# Variants of a Three-Helix Minibinder Against a Thioesterase-Like Domain

The target is the fluoroacetyl-CoA-specific thioesterase-like domain-containing protein from *Kosmotoga*.

Target sequence: MKMKRIEEHQEIFVVDTNNPELRWEENPAGGALNLISSSGLMKLIHNCTYKIVEPLETPDTIFVVVESSIKHCSSAEIGVDVRIECEVTMTEKGTFSFKGKVFQEQRLVAVFSTVRQAVTLEYLGRKLSEET

Starting binder sequence: SREAERLFAELERRFEEAFAYLEANPDRIDRDLIYRIRRLANQVQLFRLYLDDPEEKAARYRRVKAELDELEAELARQ

Co-folded model of the target and the binder:
């Protein structure tokens, strides 16, 4: 008996948006609209994709975002939950591709893709030292 | 190790049974519980694909088993 293929188990997250840090405030008039910013949506998406890969992490190895894209299809309101539907594929050892959609109620808010890659903490520490 | 193989086989069977139950009872189950069970099943597949060390696999499978035990108890109360 086989479990379903990974692409058949779409992950679904329902996320509370009652966080003022998510608010779009670049334009003062826009700030009055109480909308979720592009960076706010991306923060929610990254939190969800991290929950998928976090169980794979070790004391020495973490999964970082190396590529991300988002297409904004409609606006989203602060204070109304969003639903994030996400599929994950391991495209090669230690590299995970995420593709999904963000909804608020019935409305498609965004389409996204994200790539996370395993890196060692030793590698990150070395790169930082080289830059200083 | 044979423990990782036994745990994987046990979890495969239990997830298949859980999904069959959920499919047969679409209106009786909290949607959050469905999402959590699906997430655990996905974790098992990610562990199988990514981890090489049988002892690391077994440790992860034991955690999934404990979480599934809790979810099945919650499912029985629905």
């Amino acid at each position: 008996m086989k479990m379903k293929r990974i692409e058949e188990h779409q992950e679904i997250f329902v996320v509370d948006t009652n966080n003022p840090e998510l608010r779009w405030e670049e334009n003062p008039a826009g700030g009055a609209l109480n909308l979720i910013s592009s960076s706010g949506l991306m923060k929610l998406i990254h939190n969800c994709t991290y929950k998928i890969v976090e169980p794979l992490e070790t004391p020495d190895t973490i999964f970082v975002v190396v590529e991300s894209s988002i297409k904004h299809c409609s606006s989203a309101e602060i204070g109304v939950d969003v639903r994030i539907e996400c599929e994950v594929t391991m495209t090669e050892k230690g590299t995970f591709s995420f593709k999904g959609k963000v909804f608020q109620e019935q409305r498609l808010v965004a389409v996204f893709s994200t790539v996370r890659q395993a890196v060692t903490l030793e590698y990150l520490g070395r790169k930082l030292s080289e830059e200083t | 190790s044979r423990e990782a193989e036994r745990l994987f086989a046990e979890l495969e069977r239990r997830f298949e049974e859980a999904f069959a139950y959920l499919e047969a009872n679409p209106d009786r189950i909290d949607r959050d519980l469905i999402y959590r069970i699906r997430r655990l099943a996905n974790q098992v597949q990610l562990f199988r694909l990514y981890l090489d060390d049988p002892e690391e696999k077994a440790a992860r499978y034991r955690r999934v088993k404990a979480e599934l035990d809790e979810l099945e108890a919650e499912l029985a109360r629905q």

Every structure and every binding outcome described here was computed; none was measured.

## 1. Lysine in place of Arg60

The first variant carried lysine in place of Arg60, in the binder's third helix. It was expected to be a stronger binder than the starting design and became the incumbent. The arginine side chain had hydrogen-bonded to the target's backbone at Pro55 and Glu57; the lysine kept only the bond at Pro55. Elsewhere, the binder's Leu46 gained contact with the target's Val88. Both side chains are positively charged, and one hydrogen bond fewer does not explain a predicted gain.

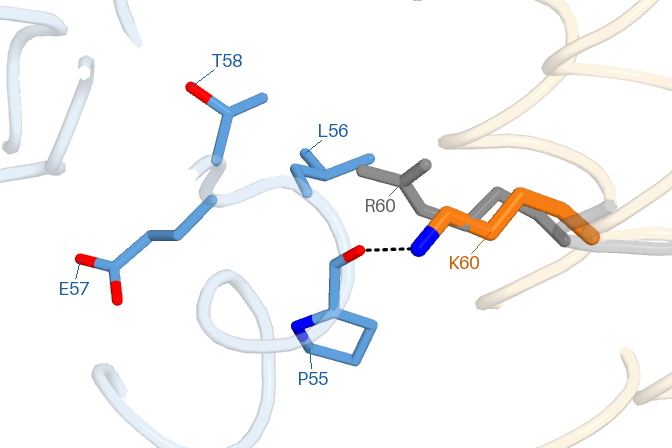
Lysine (orange) in place of the binder's Arg60 (gray), near Pro55, Leu56, Glu57 and Thr58 of the target (blue). Dashes in these pictures mark polar contacts in a single prediction; the description keeps to bonds found in a majority of the models.

## 2. Glutamine in place of Tyr50

Glutamine in place of Tyr50, in the second helix, made a variant computed to be far weaker than the incumbent, which stayed as it was. Tyr50 had rested against the target's Leu56, Phe63, Met90, Lys93, Gly94 and Phe96, while its own backbone hydrogen-bonded to Lys93. Glutamine kept only Leu56, Phe63 and Phe96, and its side chain hydrogen-bonded to the backbone of Gly94. The binder's Leu49 newly reached Met90. Less nonpolar surface may have been a cost, but the contacts alone do not account for so large a predicted loss.

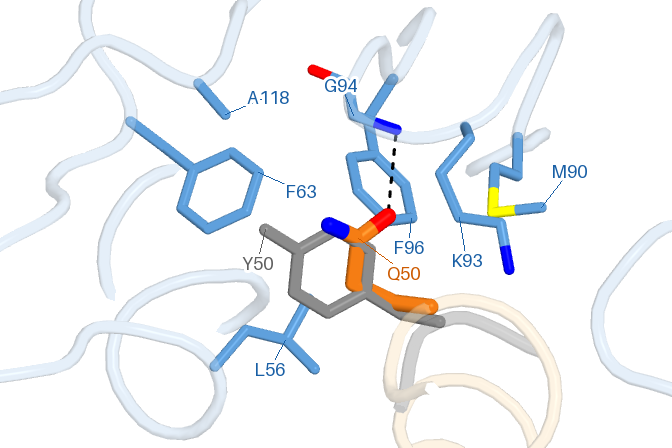
Glutamine in place of the binder's Tyr50, with the target's Leu56, Phe63, Met90, Lys93, Gly94, Phe96 and Ala118.

## 3. Histidine in place of Gln43

This variant, with histidine in place of Gln43 in the second helix, strongly underperformed the incumbent in silico and was set aside. Gln43 had made only marginal contact with the target's Pro55. With histidine, the model did not settle on a reliable placement of the binder, so there are no new contacts to interpret. The cause of the predicted loss remains open.

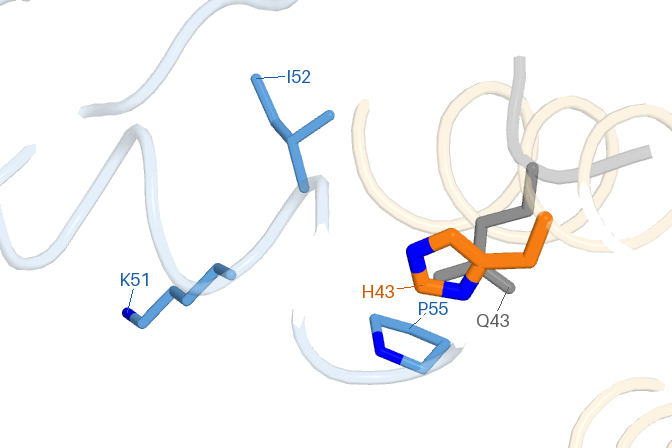
Histidine in place of the binder's Gln43, near Lys51, Ile52 and Pro55 of the target.

## 4. Phenylalanine in place of Tyr50

Phenylalanine in place of Tyr50 was computed to be highly unfavorable, so the incumbent kept its tyrosine. The whole binder shifted on the target. Phenylalanine still met Met90 and Phe96, but exchanged Leu56, Phe63, Lys93 and Gly94 for Glu7, His9 and Val88, and the backbone bond to Lys93 was gone. Leu46 gained Ile52 and Pro55, and Leu49 gained Glu7. Against that, Tyr35 left Ile12, Arg39 no longer lay against Glu11, and Asn42 lost its hydrogen bond to Glu11. The substitution removes only a hydroxyl, so the loss probably owes more to the displaced binder than to that group alone.

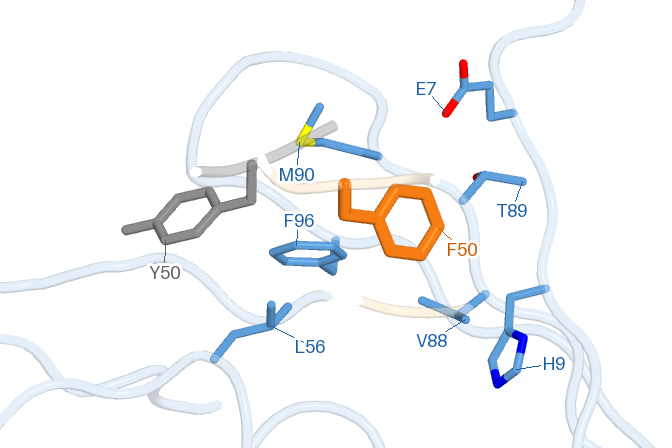
Phenylalanine in place of the binder's Tyr50, with the target's Glu7, His9, Leu56, Val88, Thr89, Met90 and Phe96.

## 5. Glutamate in place of Arg38 and isoleucine in place of Phe47

Two substitutions in the second helix came together: glutamate in place of Arg38 and isoleucine in place of Phe47. The pair outperformed the incumbent in silico, and both were carried forward with Lys60. Arg38 had only grazed the target's Gln10 and Ile12, and Glu38 held no steady contact. Phe47 had lain against Pro55 and Leu56; the smaller isoleucine kept a slight touch on Leu56. The binder also shifted, bringing Glu12 to Met3 and both Leu46 and Leu49 to Ile6, while Leu46 left Val88. These new contacts may have helped, but nothing separates the two substitutions' effects.

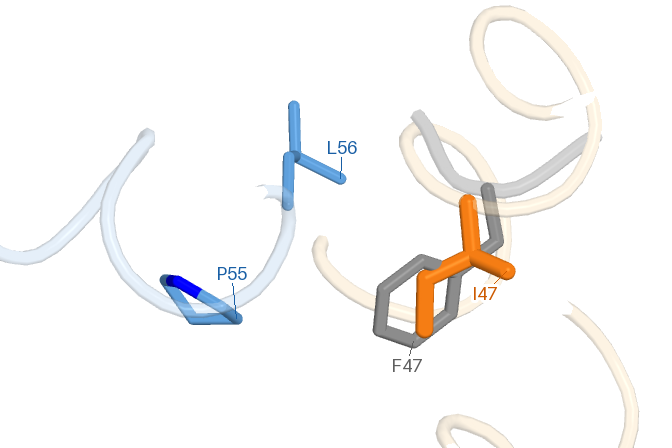
Isoleucine in place of the binder's Phe47, near Pro55 and Leu56 of the target.

## 6. Aspartate in place of Glu16

Aspartate in place of Glu16, in the first helix, was computed to be neither favorable nor unfavorable to any clear degree, and the incumbent stood. Glu16 had touched the target's Met1 only lightly. Aspartate lay against Lys2, and its side chain hydrogen-bonded to the backbone of Met3, which Phe19 of the binder also reached. Negative charge was retained, and the added contacts brought no clear predicted benefit.

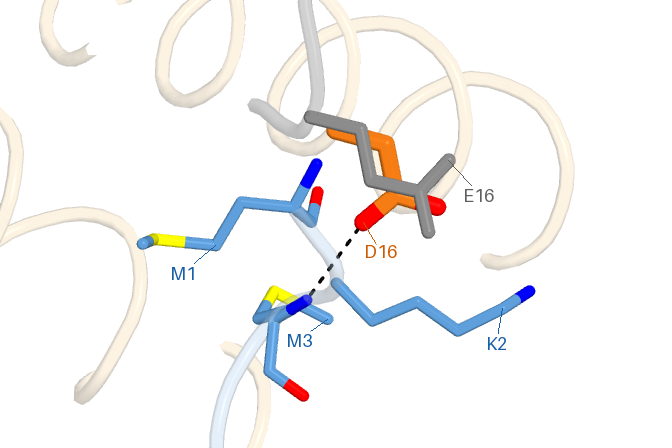
Aspartate in place of the binder's Glu16, with the target's Met1, Lys2 and Met3.

## 7. Aspartate in place of Arg39

With aspartate in place of Arg39, in the second helix, the variant was expected to be a much weaker binder, and the incumbent was retained. Arg39 had formed a salt bridge with the target's Glu11, lain against Glu11 and Phe13, and hydrogen-bonded through its side chain to the backbone of Ile12. Aspartate kept only the contact with Glu11, now a neighbor of the same charge. Losing an attraction and gaining a repulsion is the likely reason.

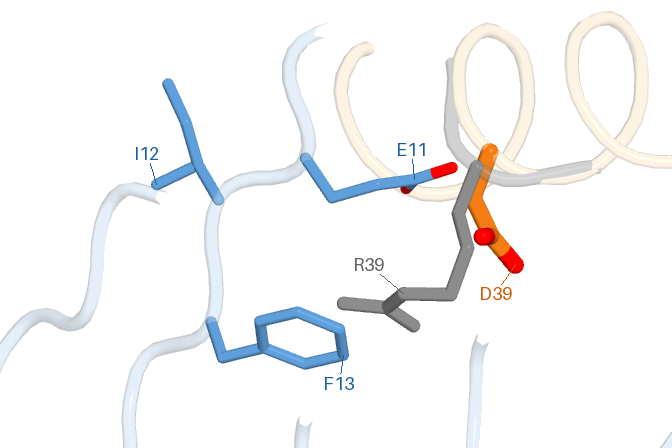
Aspartate in place of the binder's Arg39, near Glu11, Ile12 and Phe13 of the target.

## 8. Glutamine in place of Glu56

Glutamine in place of Glu56, in the third helix, performed about as well as the incumbent in silico and was not adopted. Each side chain made the same marginal contact with the target's Thr58. Removing the negative charge therefore changed little, presumably because no charged partner was engaged there.

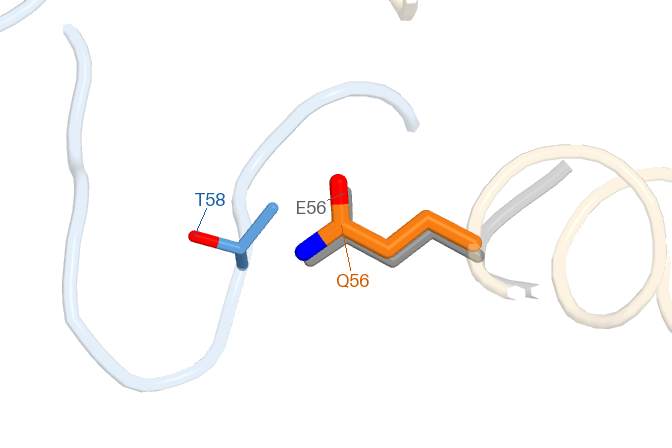
Glutamine in place of the binder's Glu56, with Thr58 of the target.

## 9. Glutamate in place of Arg39

Glutamate in place of Arg39 was computed to be strongly unfavorable, and the arginine stayed in the incumbent. The salt bridge to the target's Glu11, the contact with Phe13 and the side-chain hydrogen bond to the backbone of Ile12 all disappeared. Glutamate was left near Glu11 with no favorable contact. As with aspartate, like charges facing each other offer the simplest inference.

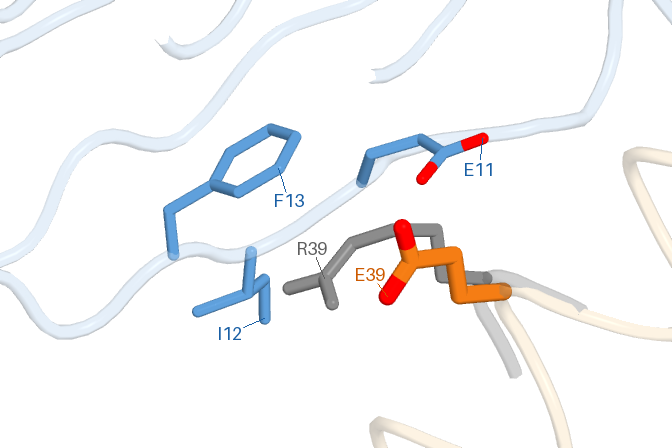
Glutamate in place of the binder's Arg39, with the target's Glu11, Ile12 and Phe13.

## 10. Aspartate in place of Arg39 and of Tyr50

This variant carried aspartate in place of both Arg39 and Tyr50. It was expected to be a far weaker binder than the incumbent, which was unchanged. In the incumbent, Arg39 engaged the target's Glu11, Ile12 and Phe13, while Tyr50 covered the patch from Leu56 to Phe96. The model gave no dependable placement for the double variant, so neither aspartate's contacts can be read. Aspartate at position 39 was already unfavorable alone; what the second one added cannot be told.

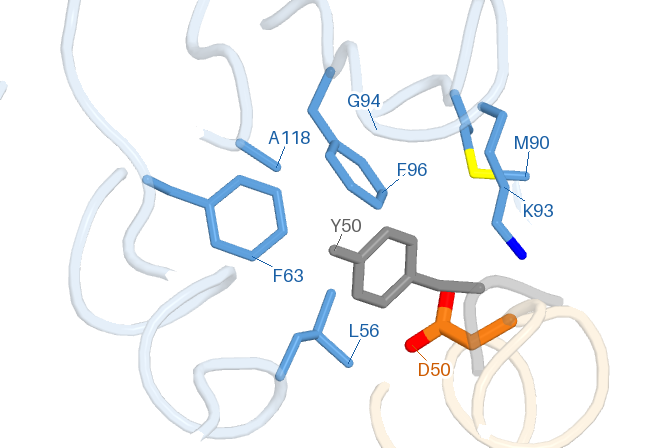
Aspartate in place of the binder's Tyr50, laid onto the earlier design's pose, with the target's Leu56, Phe63, Met90, Lys93, Gly94, Phe96 and Ala118.

## 11. Histidine in place of Tyr35 and glutamine in place of Lys60

Histidine replaced Tyr35 in the second helix, and glutamine replaced Lys60 in the third. Together they underperformed the incumbent by a wide margin in silico, and neither was kept. Tyr35 had lain against the target's Ile12 and Val14; histidine held only Ile12. Lys60 had hydrogen-bonded to the backbone of Pro55 and Glu57 and rested on Pro55 and Leu56, whereas glutamine kept just the bond at Pro55. Reduced contact at both sites may have contributed, in unknown shares.

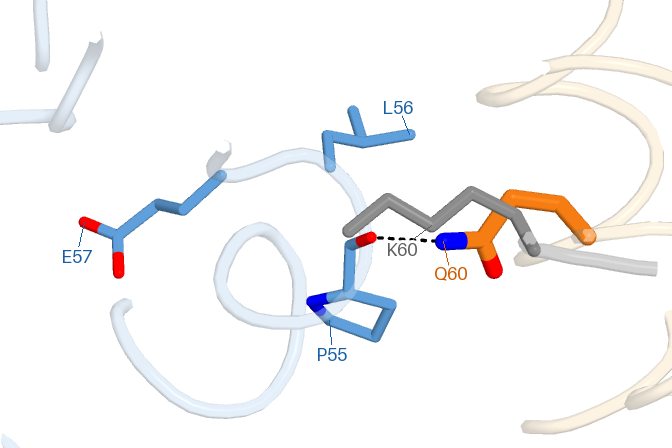
Glutamine in place of the binder's Lys60, near Pro55, Leu56 and Glu57 of the target.

## 12. Histidine in place of Leu49 and glutamate in place of Lys60

The substitutions here were histidine for Leu49, in the second helix, and glutamate for Lys60. The variant was computed to be much weaker than the incumbent, which carried on unaltered. Leu49 had sat against the target's Ile6 and Met90, contacts that histidine made only faintly. Glutamate lost both of lysine's hydrogen bonds and kept contact with Pro55 alone. Asn42 also lost its hydrogen bond to Glu11. A more polar residue beside Ile6 and Met90 is a plausible liability, but the two changes cannot be separated.

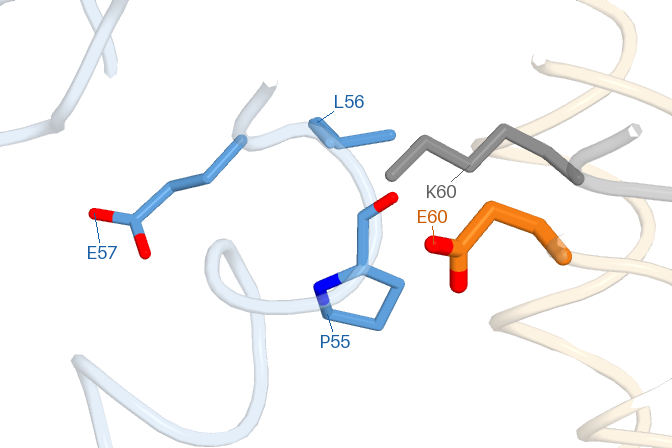
Glutamate in place of the binder's Lys60, with the target's Pro55, Leu56 and Glu57.

## 13. Tryptophan in place of Tyr50

Tryptophan in place of Tyr50 was expected to be a weaker binder, and the incumbent held its place. The new side chain kept Leu56, Phe63, Lys93 and Gly94 of the target, added Ala118, and hydrogen-bonded to the backbone of Leu56. The backbone bond to Lys93 survived, and Leu46 gained His9. Contact with Met90 and Phe96 was lost. The larger ring may fit less well, though the contacts do not establish this.

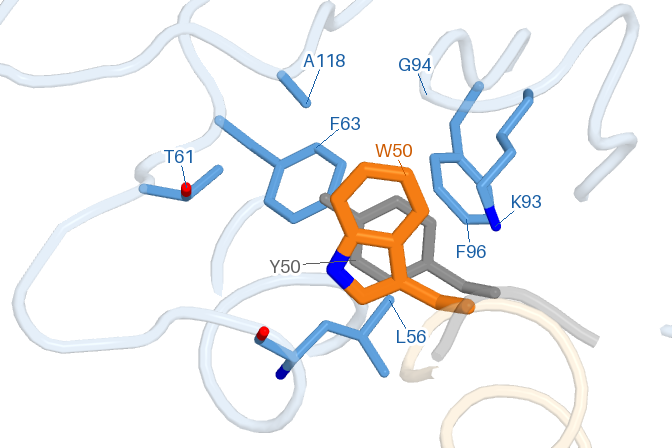
Tryptophan in place of the binder's Tyr50, near Leu56, Thr61, Phe63, Lys93, Gly94, Phe96 and Ala118 of the target.

## 14. Alanine in place of Glu17

Alanine in place of Glu17, in the first helix, came out level with the incumbent in silico and was not carried forward. Neither side chain held a steady contact with the target, which fits the absence of a clear predicted effect.

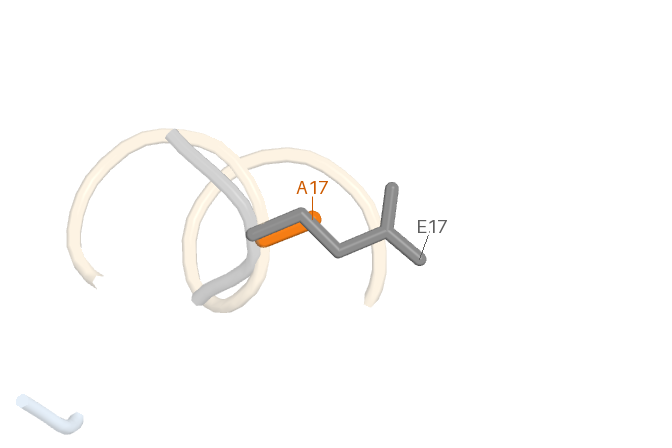
Alanine in place of the binder's Glu17, with no target residue close enough to be drawn.

## 15. Methionine in place of Phe15

Methionine in place of Phe15, in the first helix, was computed to be unfavorable, leaving the incumbent as before. Phe15 had rested against the target's Met3; methionine held no steady contact. Glu12 also left Met3, and Leu46 left Ile6, while Asn42 gained a side-chain hydrogen bond to the backbone of Gln10. Losing the aromatic surface beside Met3 may be part of the reason.

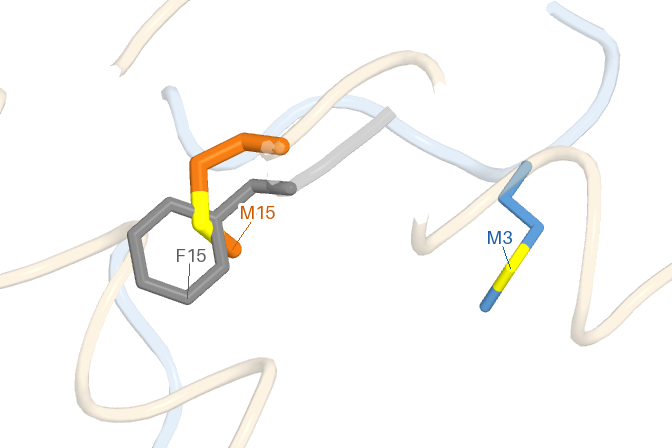
Methionine in place of the binder's Phe15, near the target's Met3.

## 16. Histidine in place of Phe19 and lysine in place of Arg39

Histidine in place of Phe19, in the first helix, was combined with lysine in place of Arg39. The variant underperformed the incumbent in silico, and both original residues stayed. Phe19 had touched the target's Met1, a contact histidine did not hold. Lysine remained against Glu11 but lost the salt bridge, the contact with Phe13 and the hydrogen bond to the backbone of Ile12. Contacts from Glu12 and Gln45 to Met3, and from Tyr35 to Val14, were lost too. Positive charge alone evidently did not preserve arginine's contacts, but the predicted loss belongs to the pair.

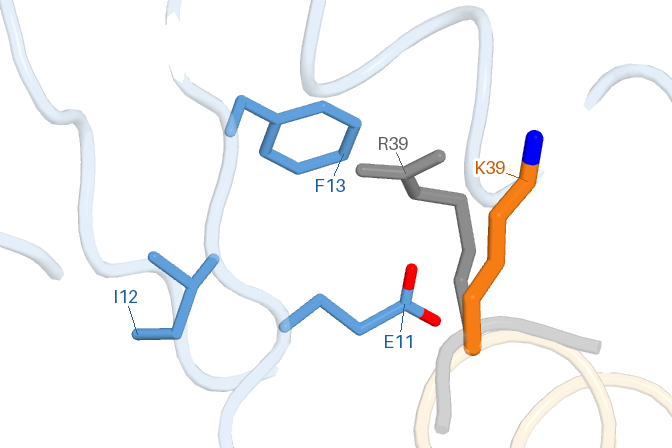
Lysine in place of the binder's Arg39, with Glu11, Ile12 and Phe13 of the target.

## 17. Serine in place of Glu12 and tryptophan in place of Tyr50

Serine in place of Glu12, in the first helix, was joined to tryptophan in place of Tyr50. The pair was expected to be a weaker binder than the incumbent, which remained. Serine only skimmed the target's Met3, where Glu12 had made fuller contact. Tryptophan repeated its earlier contacts, including Ala118 and the backbone of Leu56, again without Met90 and Phe96. Since tryptophan was unfavorable alone, it may account for much of the result; serine's share is unknown.

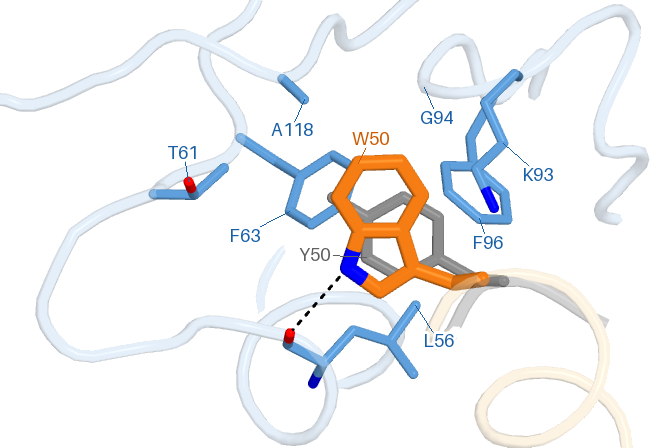
Tryptophan in place of the binder's Tyr50, with the target's Leu56, Thr61, Phe63, Lys93, Gly94, Phe96 and Ala118.

## 18. Glutamine in place of Tyr50, with Glu38 and Ile47 present

Glutamine again replaced Tyr50, now beside Glu38 and Ile47. This time the variant outperformed the incumbent in silico and took its place. Glutamine lay against the target's Leu56 and Phe63 and hydrogen-bonded through its side chain to the backbone of Gly94. Leu49 gained Glu7, and Glu56 gained Thr58, while Glu12 lost Met3, Phe19 lost Met1 and Asn42 lost Glu11. The changed surroundings may explain the reversal, but the contacts do not show how.

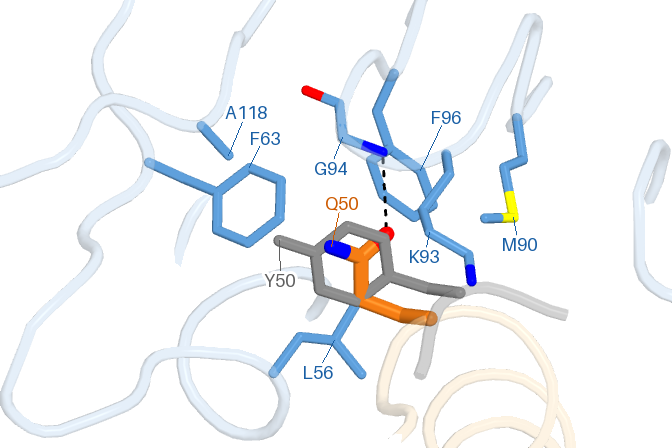
Glutamine in place of the binder's Tyr50, near Leu56, Phe63, Met90, Lys93, Gly94, Phe96 and Ala118 of the target.

## The final design

The overall best design carried Glu38, Ile47, Gln50 and Lys60, and was predicted to bind far more strongly than the starting design.

Final binder sequence: SREAERLFAELERRFEEAFAYLEANPDRIDRDLIYRIERLANQVQLIRLQLDDPEEKAAKYRRVKAELDELEAELARQ

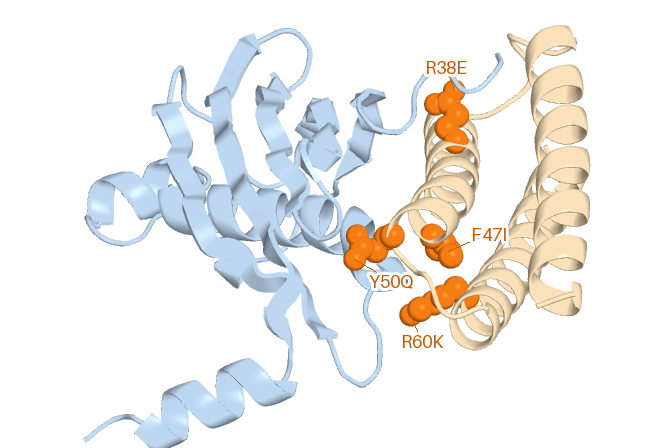
The whole final complex, with the target in pale blue, the binder in pale orange and the side chains that differ from the start as orange spheres.

## What this target wants from a binder

The predictions favor a second helix that carries most of the interface. Position 39 calls for arginine, which pairs with the target's Glu11 and reaches Ile12 and Phe13. Acidic residues there were strongly unfavorable, and lysine fell short in company with another change.

Nonpolar side chains suit positions 46 and 49, beside the target's Ile6, Leu56, Met90 and Phe96, and tyrosine at 35 suits Ile12 and Val14. Histidine at 35 or 49 is best avoided, though each was tried only alongside a change at 60. Histidine at 43 was strongly unfavorable alone, for reasons unknown.

Position 50 depends on its surroundings: glutamine was favored only once Glu38 and Ile47 were present, while phenylalanine and tryptophan were unfavorable where tried. Position 60 favors lysine, which can bond to the backbone of Pro55 and Glu57; the cases against glutamine and glutamate there remain confounded. Asp52 and Arg63, never varied, form salt bridges with the target's Lys93 and Glu54 and are sensible to keep.

On the first helix, phenylalanine at 15 is preferred to methionine. Positions 16, 17 and 56 tolerated the single changes tried, so they offer freedom more than predicted gain.